Target, a DUF2573 domain-containing protein from Paenibacillus: MTDNLSASFDALLEKYADLLTGHTDTATVEKVKMWALYNHMHKTMPNLTRHWNNANPEGKAAVRALFEEIKQMNEAHRANEGDEQ

Starting design, an 82-residue minibinder: FKLIERIVKILEKMAENPDKYDLAKMMAIIMALIMILEELQKKHPEVGKYIRRLKKVFLRFAQKALEKNLKDFDNGDDSQNQ

Modelled complex:
């Protein structure tokens, strides 16, 4: 049941991860997906994510670490784009 | 390619003050434009310079979005639910 939508969506996610971090490996794509999904939930249902964070301090710390990791990958990617000049 | 150059310059100018715009929407627009130009690049390799410039603009908006993510996360948006 691998249809055209599944292949197209995987390619879209890889492109997004590439633009954001410069990497398209499976682990990085999964991190970018989690980052995007959490942000969507927080934007649309902020009381849900706030409640979850308060009830799950280890989970909150893990999500923050994920955000920081993606930010650092973005910063390294930005440095590499400048170095190509 | 005058129109492409003009569009890229506008986006670069907007990236100087990214806080004025919806960061997620800007990233989506720029990504879409990059993908369109990558198709055009197959016949017109000279558009590669615009693609490289747009990638830097995307990263600028993304940097700001990631900074806001951490700020909002650390603040917990406590002031919005009084």

The site ran along the target's helices. At one end, target L12, Y16, L19 and L20 formed a hydrophobic patch covered by binder M27, M31, I34 and M35 from helix 2 and F58 from helix 3. Further along helix 3, binder L59 lay against target H77, R78 and E81, and binder L66, N69, L70 and F73 followed a surface that included target W35, Y38, V63, F67 and I70. Salt bridges joined binder E38 to target K15 and binder D74 to target R64.

All structures and binding effects here were computed, and only experiments could confirm them. Every replacement was made in the binder, and each trial was compared with the reference, the best design up to that point.

Trial 1 combined M27F, L70F and G76N, which were predicted to diminish binding greatly. Binder M27 had rested on target Y16, but the phenylalanine only grazed it, and N76 lost the backbone hydrogen bond that glycine had made to target R50. Binder F70 kept the leucine's partners. The loosening at 27 and 76 may explain the result, though no replacement was tested separately.

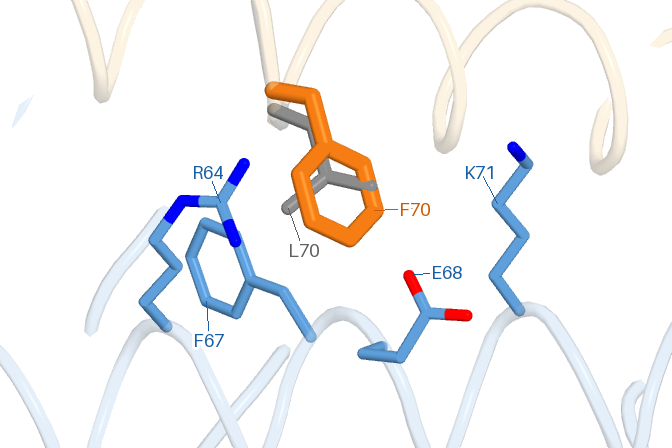
L70F beside target R64, F67, E68 and K71, with the old side chain gray, the new one orange and target residues blue. In every panel, a dashed line is a polar contact in that particular model; a bond that most other predictions lack is treated as absent in the text.

In trial 2, L66F alone was expected to hurt badly. Binder L66 had nestled among target W35, I70, K71 and N74, whereas the variant could not be placed reliably on the target. A broad, rigid ring probably did not fit the space that suited a branched leucine.

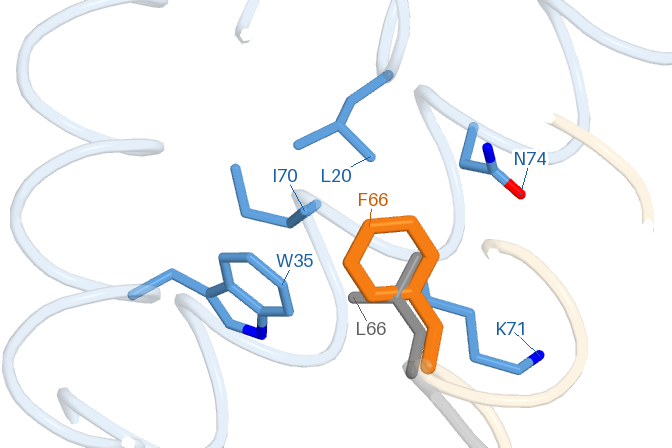
L66F with target L20, W35, I70, K71 and N74.

Trial 3 introduced F58M, E67Q and F73E, and was predicted to diminish binding sharply. No dependable arrangement of the complex emerged. Binder F58 had covered target Y16, L19 and L20, and F73 had lain against target Y38, K60, V63 and R64, while E67 was peripheral. Removing both rings, and putting a charge in place of one, plausibly cost much hydrophobic contact.

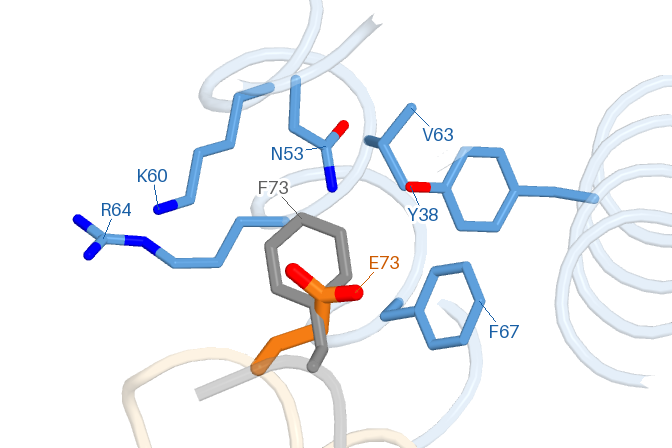
F73E with target Y38, N53, K60, V63, R64 and F67.

For trial 4, M31L, I34L, F58L and L66E together were expected to hurt severely, and the binder's position became uncertain. The first three reshaped the cluster around target L19, and the fourth put a carboxylate near target W35 and I70. Burying a charge costs it its surrounding water, but the reshaped cluster could also have been responsible.

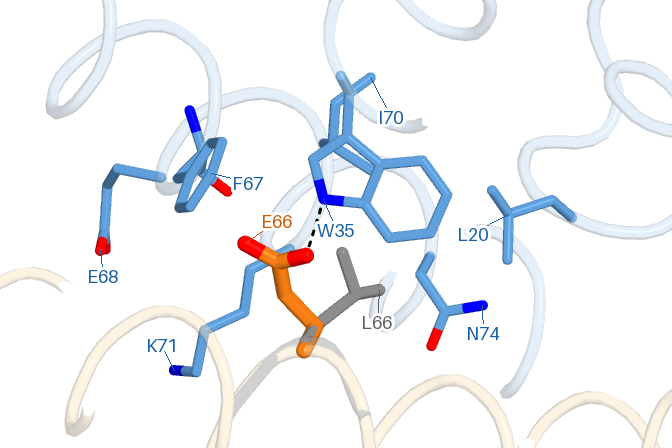
L66E amid target L20, W35, F67, E68, I70, K71 and N74.

Trial 5 made D22W, F58W, L66E and N81L, a set predicted to diminish binding greatly. Again the model found no trustworthy complex. Binder D22 and N81 were loop residues that had only brushed the target, so the likelier causes were the bulkier ring at 58 and the charge at 66.

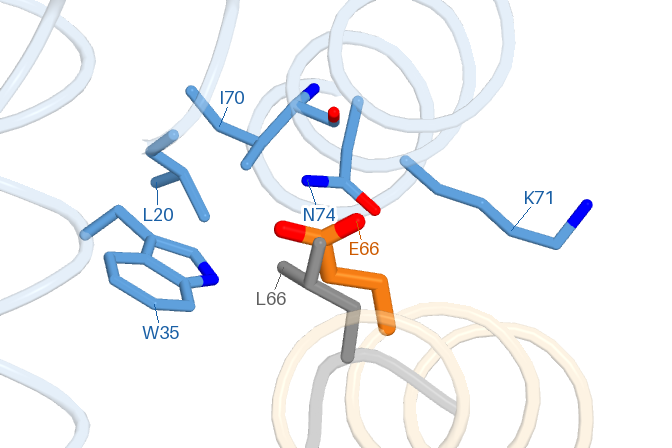
L66E with target L20, W35, I70, K71 and N74.

Trial 6, with E38D, L70Y, D74N and D77Q, was expected to hurt considerably. The shorter binder D38 kept the salt bridge to target K15, but neutral N74 gave up the one to target R64. Binder Y70 retained R64 while losing target F67, E68 and K71, and binder N69 lost its hydrogen bond to target W35. A new contact between binder Q77 and target K60 apparently did not compensate.

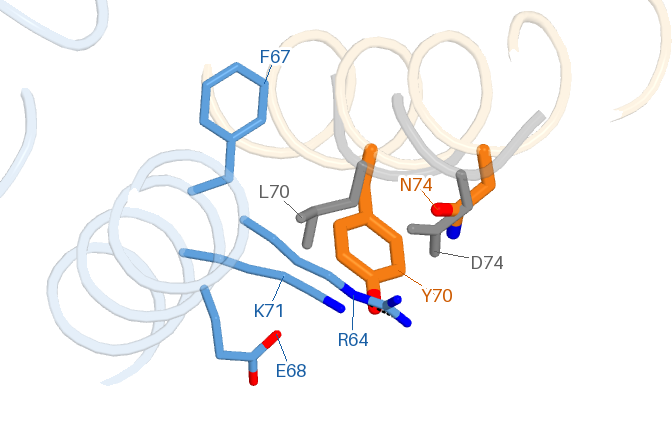
L70Y and D74N with target R64, F67, E68 and K71.

The single replacement K56R in trial 7 was predicted to leave binding essentially unchanged. Arginine rested against target E81, which lysine had hardly reached, but a closer contact with the same charge brought no evident gain. The reference kept K56.

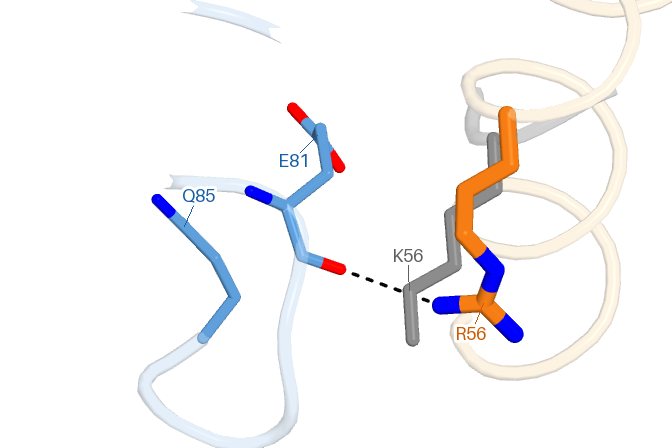
K56R near target E81 and Q85.

In trial 8, K55H, L59H, E67Y and F73Y were expected to hurt. Binder H55 kept target L19 and added E81, H59 gained hydrogen bonds to target H77 and the L19 backbone, and Y67 stayed marginal. Binder Y73 gained hydrogen bonds to target N53 and the K60 backbone. These contacts did not explain the decline, although a new hydrogen bond need not repay the cost of taking a polar group out of water.

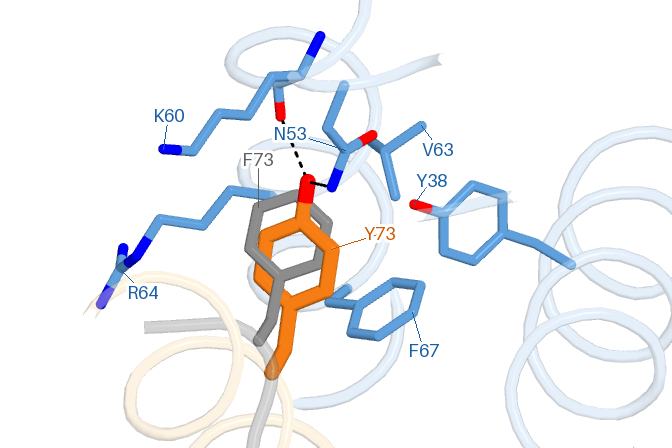
F73Y with target Y38, N53, K60, V63, R64 and F67.

Trial 9 changed only A62S and was predicted to boost binding. Binder A62 had sat just at the reach of target L20 and N74, and the serine hydroxyl formed a hydrogen bond to that asparagine. It seemingly supplied a polar partner with very little added bulk. This design became the reference.

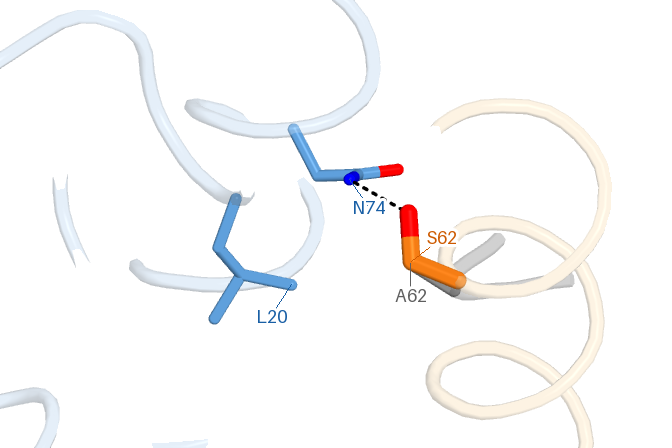
A62S with target L20 and N74.

Trial 10 brought M27F, M31Y and F58L, which were expected to hurt badly. Binder F27 made no lasting contact, and both Y31 and L58 held only target L19, letting go of Y16. The unchanged binder I34 and M35 also lost target L19 and L12, respectively. The pattern suggested that these side chains fitted the patch as a unit.

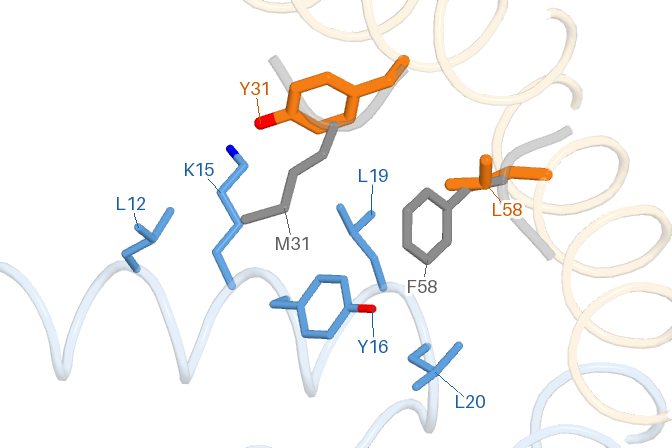
M31Y and F58L with target L12, K15, Y16, L19 and L20.

Together, M31F, F58N, Q63T and L70I in trial 11 were predicted to diminish binding greatly. Binder F31 lost target Y16, and the small, polar N58 scarcely reached target L19. Binder T63 hydrogen-bonded to target N74 but lost the glutamine's bond to R78, while I70 shifted from target R64 toward F67 and E68. Uncovering the hydrophobic patch was a likely contributor.

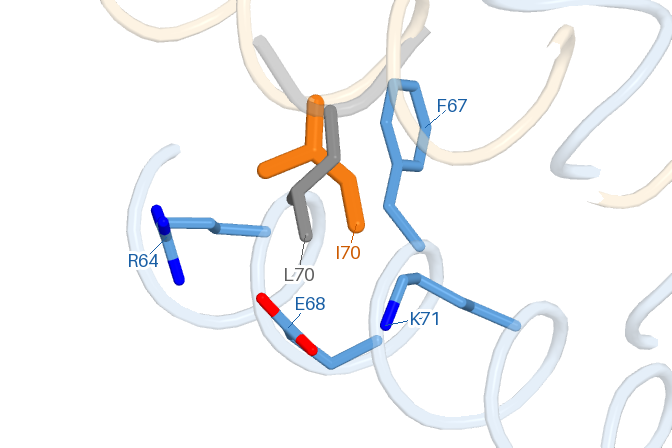
L70I with target R64, F67, E68 and K71.

Trial 12 tried R60K, Q63R and L70V, and the combination was expected to hurt. Binder K60 eased a close approach of like charges with target R78, and R63 formed a salt bridge with target E75. However, the glutamine's hydrogen bonds to target N74 and R78 disappeared, and the smaller V70 touched target F67 instead of R64 and K71. Better charge pairing apparently did not outweigh the other changes.

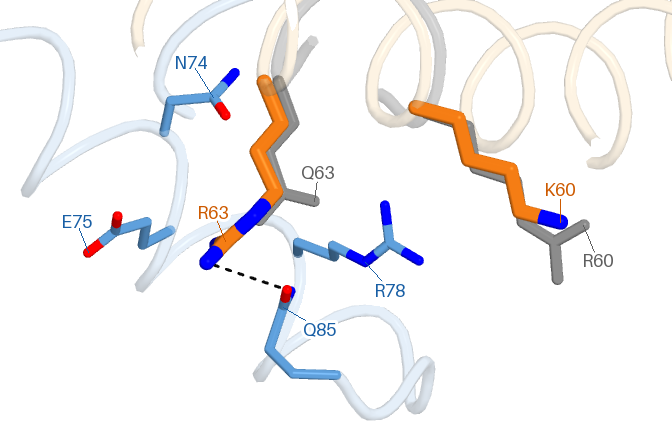
Q63R and R60K with target N74, E75, R78 and Q85.

A24E, S62A and D78Q made up trial 13, which was predicted to diminish binding. Binder E24 gained a salt bridge to target K43, Q78 reached target P46 and R50, and the G76 backbone bonded to target R50. Returning to alanine at 62, however, removed the hydrogen bond to target N74. Given trial 9, that reversal was the most plausible cause.

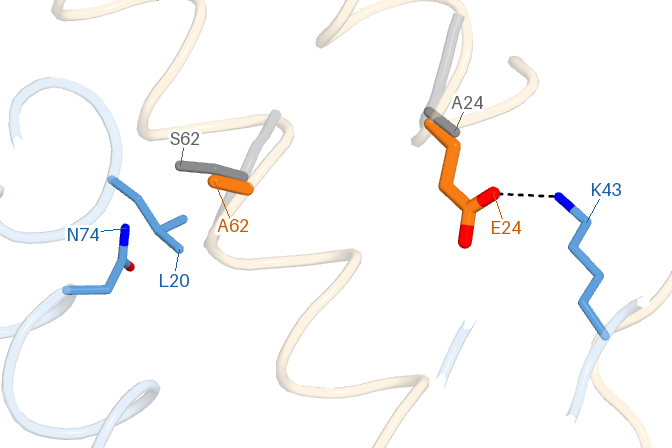
S62A and A24E with target L20, K43 and N74.

In trial 14, F58M by itself was expected to hurt severely. Methionine kept no stable hold where the ring had covered target Y16, L19 and L20. Binder M31, I34 and M35 also lost contacts, with target Y16, L19 and L12 respectively. Hydrophobicity alone was thus not enough, and the phenyl ring probably supported the fit of helix 2 as well as its own.

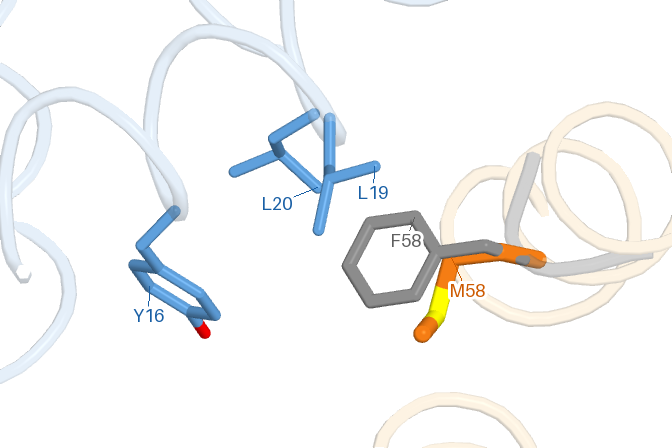
F58M with target Y16, L19 and L20.

Trial 15 combined M35Q, F58H, E67K and Q82D, and was predicted to diminish binding sharply. Binder Q35 lost target L12, and H58 kept target L19 and L20 but not Y16. Binder K67 removed a like-charge pairing with target E75, while D82 remained out of contact. Smaller or more polar groups again seemed poorly suited to the hydrophobic patch.

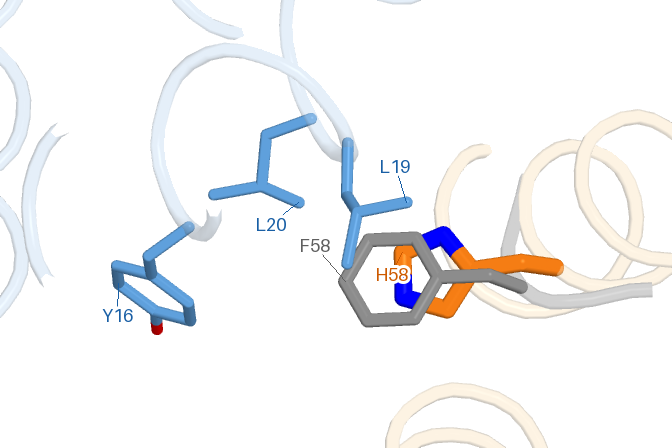
F58H with target Y16, L19 and L20.

With M27W, L59Q and L70W, trial 16 was expected to hurt greatly, and it yielded no reliable placement of the binder. Binder L59 had lain against target H77, R78 and E81, whose side chains offer carbon surface despite their polar groups. A more polar residue there, or tryptophan's bulk at 27 or 70, could have upset the fit.

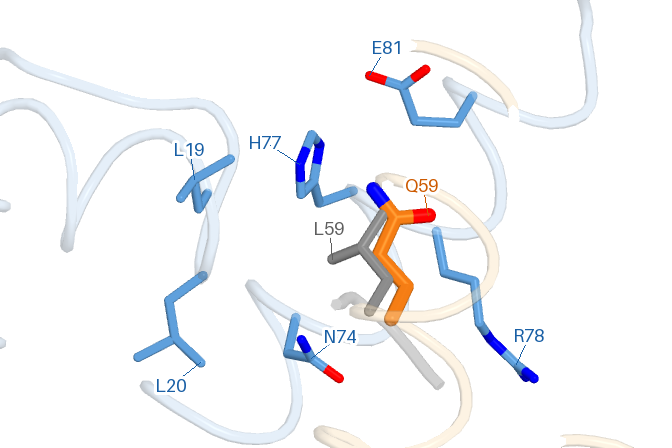
L59Q with target L19, L20, N74, H77, R78 and E81.

Trial 17 introduced N69Q, D78P and S79P, which were predicted to boost binding. Binder Q69 preserved the hydrogen bonds to target W35 and N39, and its longer side chain now lay against both as well as F67. Binder P78 met target P46, whereas P79 made no persistent contact. A snugger amide and a stiffer loop were both possible explanations. All three replacements entered the reference.

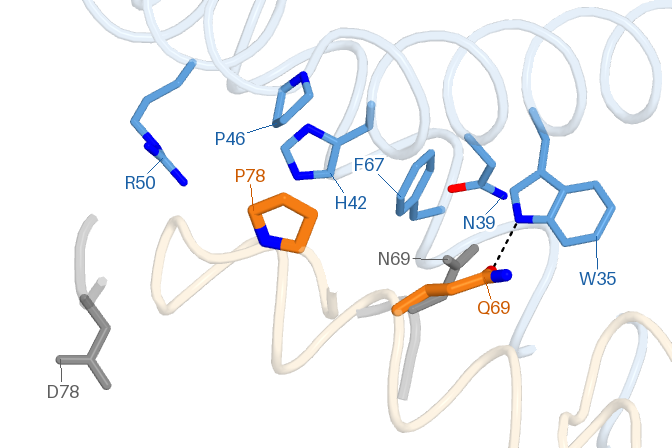
N69Q and D78P with target W35, N39, H42, P46, R50 and F67.

V8T, in trial 18, was expected to make little difference. Neither side chain at this position in binder helix 1 held onto the target, consistent with the neutral result. The reference retained valine.

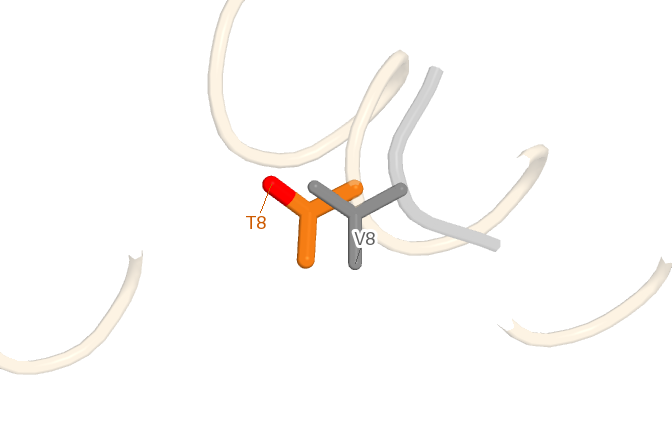
V8T, with no target residue close enough to be drawn.

In trial 19, I4P, A24E, K55R and Q63G were expected to help. Binder E24 again bridged to target K43, and R55 added a salt bridge to target D18 while staying on L19 and near the like-charged K15. Binder G63 surrendered the hydrogen bond to target R78, and position 4 stayed out of contact. Elsewhere, binder F73 lost target F67, and binder E67 no longer sat close to target E75. The new salt bridges may have driven the gain, but none of the four replacements was isolated. All were carried forward.

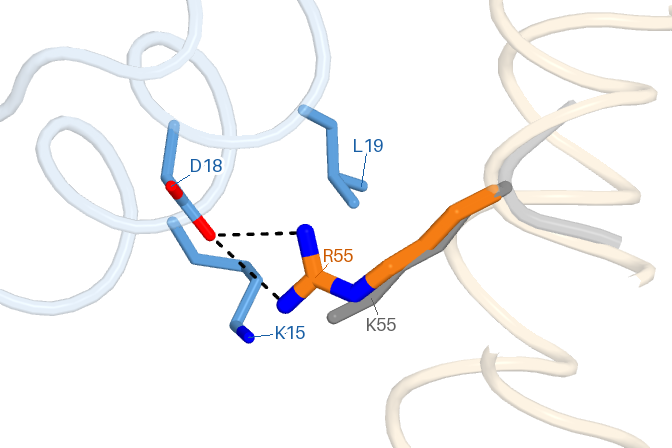
K55R with target K15, D18 and L19.

This design was the best overall, predicted to bind far better than the start and modelled with a confident interface. It carried I4P, A24E, K55R, A62S, Q63G, N69Q, D78P and S79P, and in its complex binder P79 rested on target H42 and K43.

Final design: FKLPERIVKILEKMAENPDKYDLEKMMAIIMALIMILEELQKKHPEVGKYIRRLRKVFLRFSGKALEKQLKDFDNGDPPQNQ

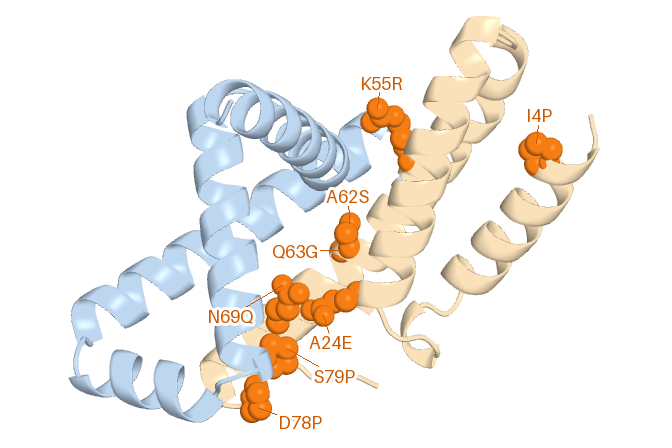
The whole final complex, with the target pale blue, the binder pale orange and side chains that differ from the start as orange spheres.

The predictions favored a closely fitted hydrophobic core. They kept phenylalanine at binder 58 over target Y16, L19 and L20, with M31, I34 and M35 alongside, and leucine at binder 66 against target W35 and I70. Single replacements supported 58 and 66 directly. Binder L59, L70 and F73 also remained, though their alternatives were only tried in groups.

Around that core, the predictions favored polar groups with a partner in reach, most clearly serine at binder 62 for target N74. Glutamine at binder 69 for target W35, glutamate at 24 for target K43, arginine at 55 for target D18 and prolines at 78 and 79 had support only in combination. The acidic binder E38 and D74 stayed paired with target K15 and R64. The changes to avoid, on these predictions, were replacing the phenyl ring at 58, adding bulk or charge at 66, and trading well-fitted hydrophobic side chains for extra polar contacts.